# Fitting a helical minibinder to ribosomal protein uL18

The target was uL18, a protein of the large ribosomal subunit, from Ignavibacteria. The site was a face of beta strands with exposed tyrosines, bordered by largely polar loops.

Target sequence, possibly a single domain: MIKREKNVRLRSKIKIRKKISGVSNKPRMTVYRSLNNVYAQLIDDLKGNTLASASSLSKELKEELLKSKGKISKSKLVGILLAKKALQKNISEVVFDRNGYRYHGRIKAIADGAREGGLKF

Starting 75-residue minibinder: GMSMPEKRREFARLERQAQALVRAARERGVSRAMRREAKRLVYRLADVLDQSASRELNQKIIAVMRELERVQHAQ

This is the structural model for those sequences.
């Protein structure tokens, strides 16, 4: 029994019509969520570069994460950190890509933190 | 910070360790020591991720980190 064998031709003949794409002056802010961590990145899809990255494992957040309670608060800190790194590179506008996640909980918290930190989207 | 070749070498080293850990966990089940090692590797990979500017490398790093979290939090 091979899971990769099923009819998961998800990308096969159905072109992803509405790909969210970013460029260097308006990069794509994308998010990933795991069981205990969240990751957020600013991506220049033209050059294939990650312009900024932040996560619930980033060293910059070590002390703040120890003081925070719960995954929502920690996710907001990640969004704020990402915004700080973006502004240091003179990036203030992004295109938000929720990466298929619902706009809720930790994903919403990352976005809220990024906006609070100064990103527009 | 690390040069791009250094980042790729560090990732290759950590990926090899992660693959061995995942294989061991699959064969013997997850022990407490394996959970601790998975956590250590996740933090080391996070350091590489925070320094990397390559979208392709970062996608690989995140994929390995997610695999390790499954070991870290296995029942």
């Amino acid at each position: 029994m091979i899971k990769r064998e099923k009819n998961v031709r998800l990308r096969s003949k159905i072109k992803i019509r509405k790909k969210i794409s970013g460029v260097s002056n308006k990069p794509r802010m994308t998010v990933y969520r795991s069981l205990n961590n969240v990751y957020a990145q600013l991506i220049d899809d033209l050059k294939g570069n990650t312009l900024a990255s932040a996560s619930s494992l980033s060293k910059e957040l070590k002390e703040e994460l120890l003081k925070s309670k719960g995954k929502i608060s920690k996710s907001k800190l990640v969004g704020i950190l990402l915004a700080k790194k973006a502004l240091q590179k003179n990036i203030s506008e992004v295109v938000f890509d929720r990466n298929g996640y619902r706009y809720h909980g930790r994903i919403k918290a990352i976005a809220d933190g990024a906006r609070e930190g100064g990103l527009k989207f | 910070g690390m040069s791009m070749p250094e980042k790729r070498r560090e990732f290759a080293r950590l990926e090899r360790q992660a693959q061995a850990l995942v294989r061991a966990a699959r064969e013997r089940g997850v022990s407490r020591a394996m959970r601790r090692e998975a956590k250590r590797l996740v933090y080391r990979l996070a350091d590489v991720l925070d320094q990397s500017a390559s979208r392709e490398l970062n996608q690989k790093i995140i994929a390995v980190m997610r695999e390790l979290e499954r070991v870290q939090h296995a029942q």

Initially, binder helix 2 lay against target Y39 and L57, while helix 3 ran across target Y32 and Y39 to the S34–N37 loop. Below, residues belong to the binder unless attributed to the target. Nothing was measured in a lab; all structures and binding effects are model predictions.

## 1. R55Q + E69D

R55Q + E69D left predicted affinity about the same, and the starting sequence remained the working design. Glutamine 55 gave up a salt bridge to target D45 but escaped the like charge of target R28. The shorter aspartate 69 still hydrogen-bonded to target S34 and N37, trading its bond to target Y39 for bonds to the loop backbone. Gains and losses may have cancelled.

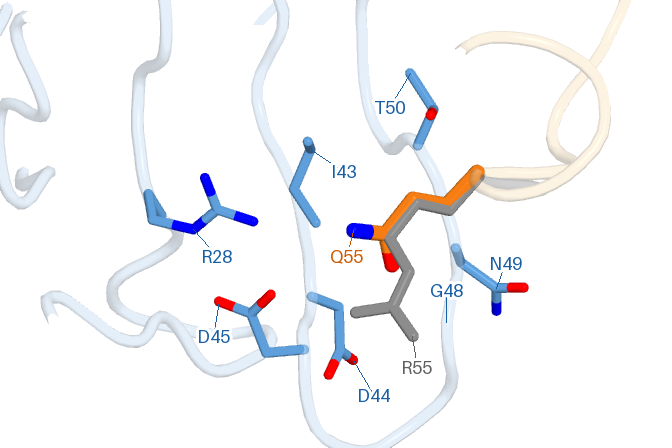
R55Q near target R28, I43, D45 and G48, with the old side chain gray, the new one orange and target residues blue. Each close-up shows one of several predicted models, with close polar atoms joined by dashes; the text follows the consensus of the predictions, so the two can differ.

## 2. S54T + E69Y

S54T + E69Y underperformed badly in silico and was dropped. Tyrosine 69 kept hydrogen bonds to target N37 and Y39 but lost the one to target S34, and the binder shifted. Position 54 lost its already faint contacts. The ring may have been too bulky for the target loop, though neither substitution was tested alone.

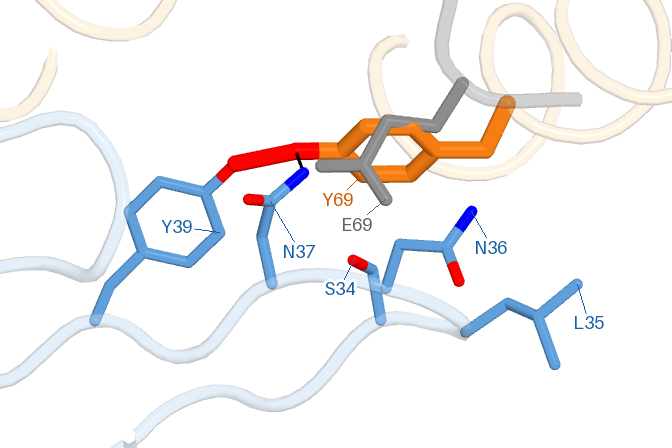
E69Y beside target S34, N37 and Y39.

## 3. R32A + E69Q

With R32A + E69Q, predicted affinity was higher, and both entered the working design. Glutamine 69 hydrogen-bonded to target S34 and the L35 backbone, while position 32 had no stable contact before or after. The binder shifted, losing the salt bridge from D47 to target K59 but bonding the L49 and S52 backbones to target Q41. Step 2 produced the same exchange, so that alone cannot explain the gain.

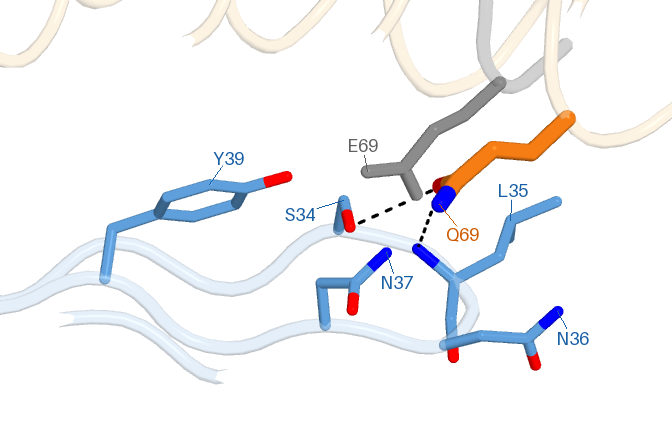
E69Q beside the target's S34–N37 loop and Y39.

## 4. A46K

A46K was computed to be favorable and was kept. Alanine had only grazed target Y39 and L57, whereas lysine rested against that leucine. Lysine carries a long hydrocarbon stem beneath its charge, which probably bridged a gap that a methyl group could not.

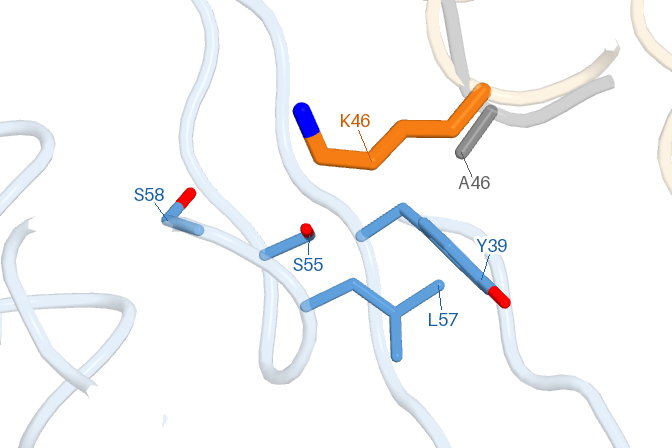
A46K near target Y39 and L57.

## 5. K46Y + S52E

K46Y + S52E was predicted to be severely damaging and was discarded. Previously, K46 had leaned on target L57, and S52 had made backbone hydrogen bonds with target Q41 and T50. The variant could not be placed reliably, so there were no new contacts to explain the loss.

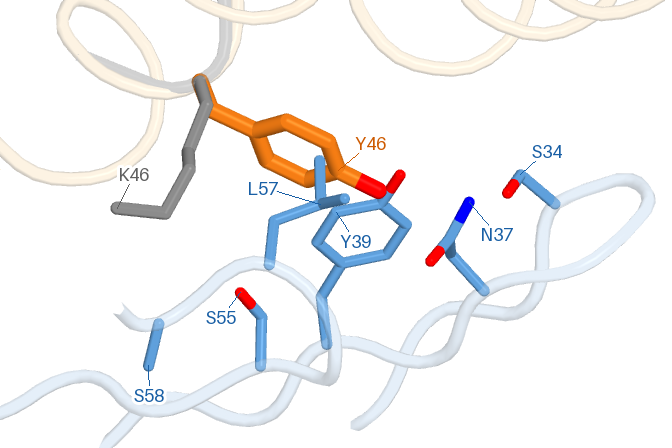
K46Y laid onto the earlier design's pose, near target Y39 and L57.

## 6. I62R + R66F

The modelled interface deteriorated sharply with I62R + R66F, and neither was kept. I62 had nestled against target Y32 and Y39, and R66 had hydrogen-bonded to the target R33 backbone. The variant docked differently, with arginine 62 hardly engaged and phenylalanine 66 on target S53. Putting a charge into a hydrophobic contact was one plausible cause.

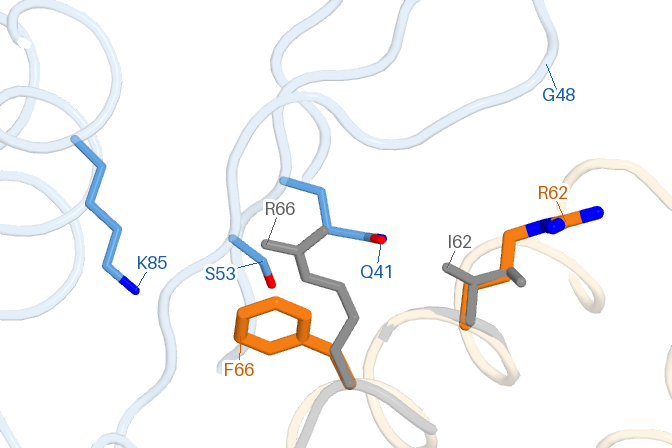
I62R + R66F near target Q41, G48 and S53, with the old binder laid onto the new pose.

## 7. N58Q + Q69N

N58Q + Q69N gave far lower predicted affinity and was rejected. N58 had hydrogen-bonded to target Y32 and Q41, and Q69, by this stage, to target S34 and Y39. No dependable binding arrangement emerged for the variant. Each substitution preserved an amide while changing its reach by one carbon, suggesting that geometry mattered at one or both positions.

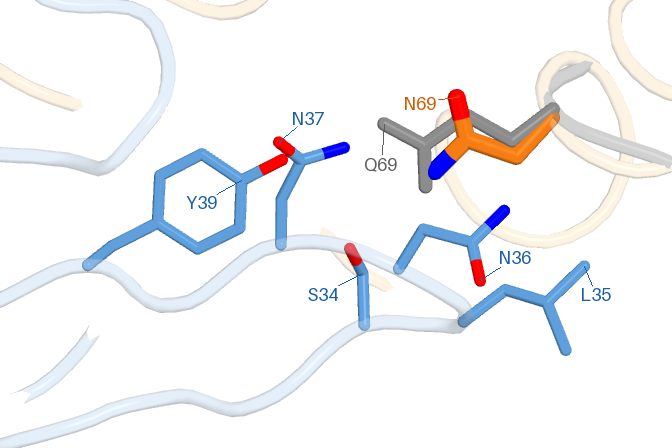
Q69N laid onto the earlier design's pose, beside target S34, N37 and Y39.

## 8. R55K + I62M

R55K + I62M greatly underperformed the working design in silico and was set aside. R55 had by then formed salt bridges with target D45 and D97 and a hydrogen bond to the target I20 backbone; lysine retained none of these. Methionine 62 still covered target Y32 and Y39. The lost contacts pointed toward position 55, though methionine's flexibility may also have carried a cost.

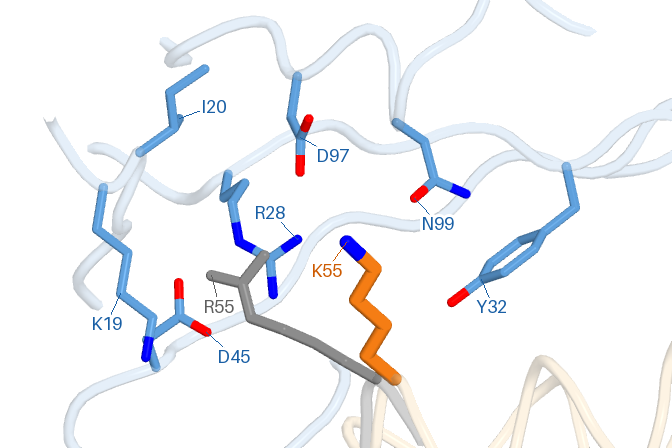
R55K among target I20, R28, D45, D97 and N99.

## 9. Q59D + Q69E

The modelled interface improved with Q59D + Q69E, and both were carried forward. The restored glutamate hydrogen-bonded to target S34 and N37 and the backbone of target L35 and N36; carboxylates are well suited to gathering such loop donors. R66 and R70 also settled against target L35. Aspartate 59 only brushed the target, but its contribution could not be separated from glutamate's.

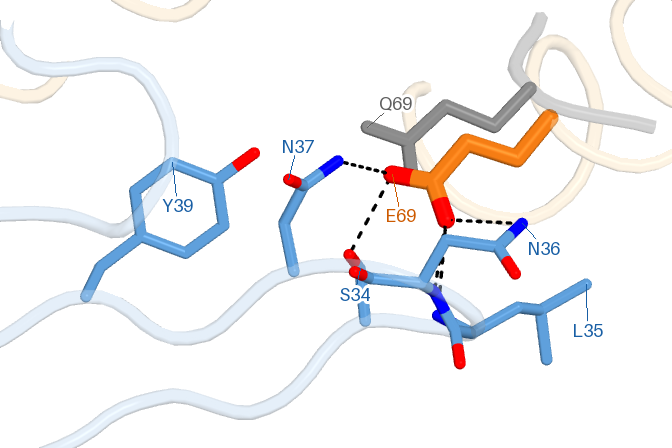
Q69E at target S34, L35, N36 and N37.

## 10. L49A + N58E

L49A + N58E was computed to be highly unfavorable, so the working design stood. L49 had covered target Y39, and N58 had bonded to target Y32 and Q41. The variant's placement was too uncertain to interpret. In principle, alanine removes hydrophobic surface, while glutamate replaces a hydrogen-bond donor with a charge; either could have hurt.

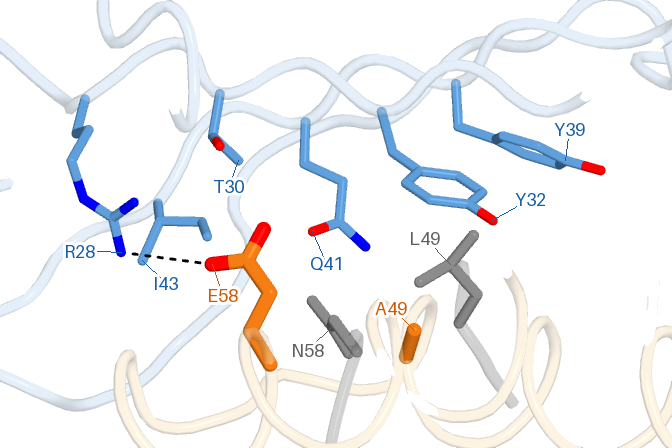
L49A + N58E near target Y32, Y39 and Q41.

## 11. D50T + N58W

Predicted affinity was much lower for D50T + N58W, which was not retained. Threonine 50 touched target S53 without aspartate's hydrogen bond. Tryptophan 58 spread over target Y32, Y39 and Q41 but lost asparagine's hydrogen bonds, and backbone bonds from L49 and A53 also disappeared. The added bulk may have disrupted this polar network.

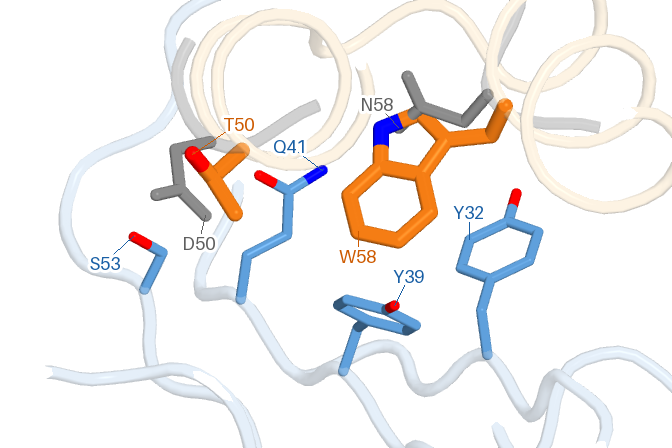
D50T + N58W with target Y32, Y39, Q41 and S53.

## 12. R55D + R70Q

R55D + R70Q was predicted to be very damaging and was discarded. R55 had lain against target K19 and R28, and R70 against target L35. The binder adopted another orientation, with aspartate 55 pairing with target K85 and glutamine 70 disengaged. Basic neighbors on the target were evidently no guarantee that an acid would fit.

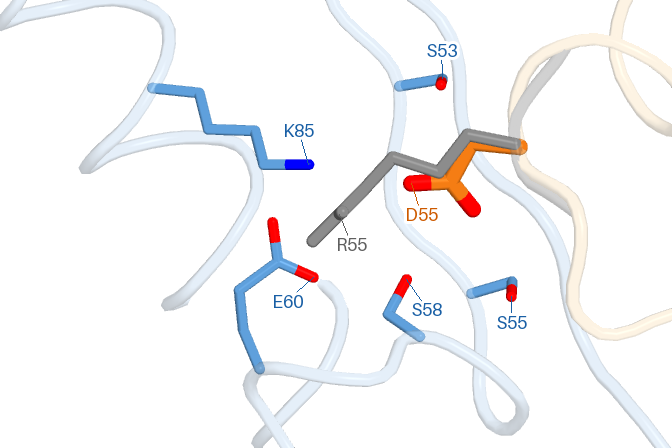
R55D near target E60 and K85, with the old binder laid onto the new pose.

## 13. R66L + H73Q

R66L + H73Q was predicted to be tolerated, with no clear gain, and was not adopted. Leucine 66 lost most of arginine's contact with target S34 and L35, and R70 also left that loop. Glutamine 73 added contact with target L35 and a hydrogen bond to target N36, perhaps compensating.

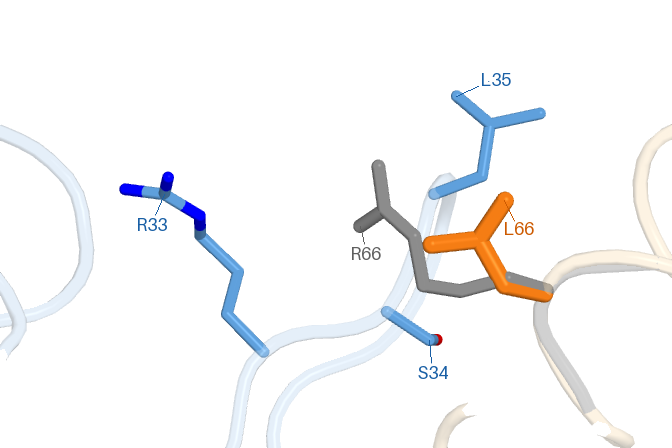
R66L beside target R33, S34 and L35.

## 14. D50E

D50E was computed to be roughly neutral, so aspartate stayed. Glutamate still touched target S53 but no longer hydrogen-bonded to it, and A53 lost its backbone bond to target T50. Neither bond therefore appeared essential.

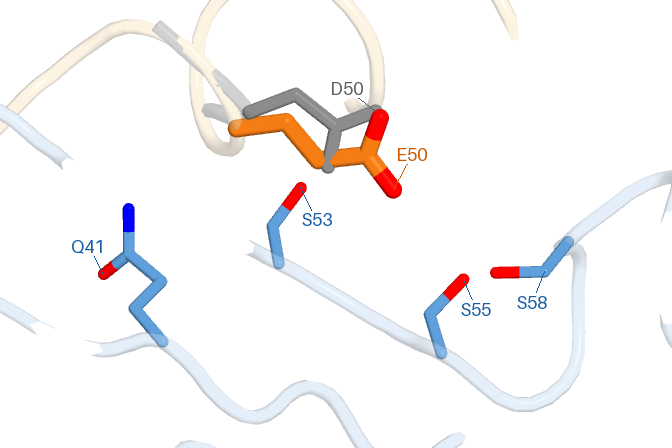
D50E near target Q41, S53 and S55.

## 15. D50R + R55E

With D50R + R55E, the modelled interface deteriorated greatly, and the pair was dropped. The binder shifted: arginine 50 found no lasting partner in place of target S53, and glutamate 55 merely skimmed target K85. As in step 12, an acid at 55 accompanied displacement, although either charge reversal could have been responsible here.

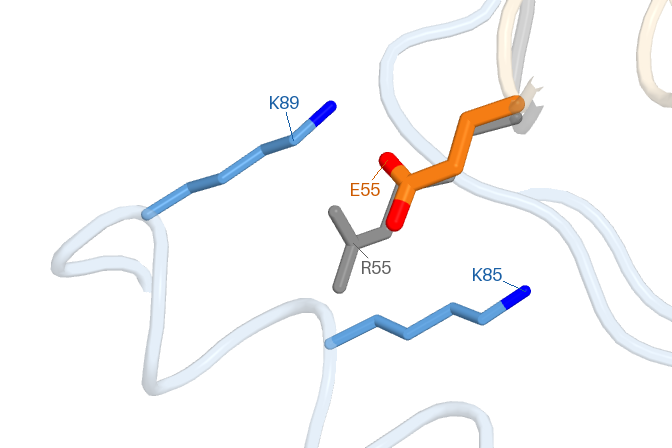
R55E near target K85 and K89, with the old binder laid onto the new pose.

## 16. L49I + D50L

L49I + D50L outperformed the working design in silico and took its place. Isoleucine 49 kept the backbone bond to target Q41 and reached target Y32 as well as Y39. Leucine 50 lay against target Y39, S53 and S55, with a backbone hydrogen bond to target S53. K46 also reached target Y39. Fuller nonpolar coverage of the tyrosines probably explained the pair's advantage.

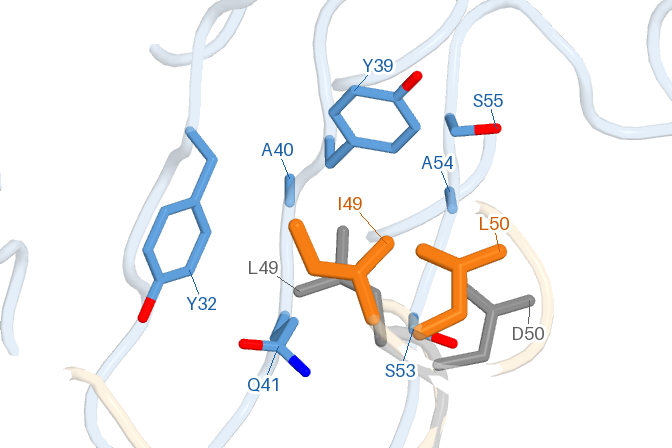
L49I + D50L over target Y32, Y39, Q41, S53 and S55.

## 17. A53Y + R55S

A53Y + R55S made little difference to predicted affinity and was not carried forward. Tyrosine 53 kept alanine's contacts with target I43 and N49, adding target G48 and a backbone bond to target T50. R55, by now bonded to target N99 near the like charge of target R17, gave way to a serine bonded to target K13. Arginine thus seemed replaceable in this setting.

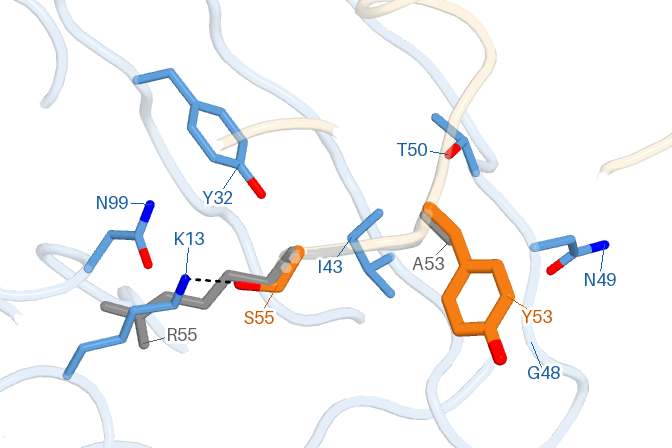
A53Y + R55S near target K13, I43, G48, N49 and N99.

## What the target wants from a binder

The best design came from step 16 and differed from the start by R32A + A46K + L49I + D50L + Q59D. It far outperformed the start in silico, with a confidently modelled interface.

Final sequence: GMSMPEKRREFARLERQAQALVRAARERGVSAAMRREAKRLVYRLKDVILQSASRELNDKIIAVMRELERVQHAQ

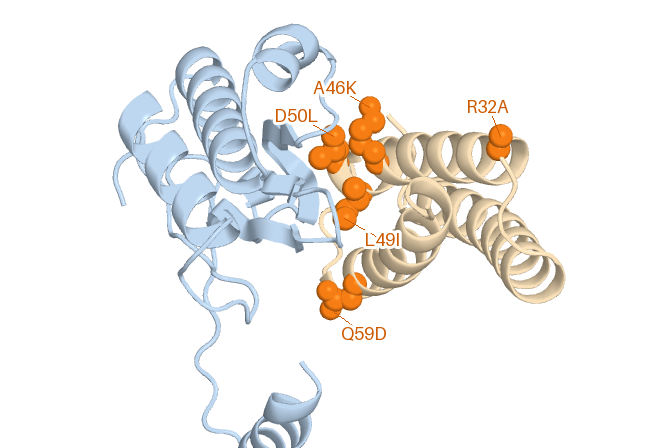
The final complex, with the target pale blue, the binder pale orange and side chains that differ from the start as orange spheres.

The predictions favored nonpolar side chains around target Y32 and Y39, supplied by binder I49, L50, I62 and M65. Beside these, Y43 and the long stem of K46 covered target L57; A46K was the only gain isolated to one substitution.

They also favored well-placed polar groups: a short amide at 58 facing target Y32, backbone bonds from 49 and 52 to target Q41, and a hydrogen-bond acceptor at 69 for the target's S34–N37 loop. Glutamate filled that role in the best design, though glutamine and aspartate were accommodated in other pairings.

Choices to avoid, by these predictions, included acids at 55, larger residues at 58, arginine at 50 or 62, alanine at 49, and tyrosine or asparagine at 69. Each came with a second substitution, so individual blame remained uncertain.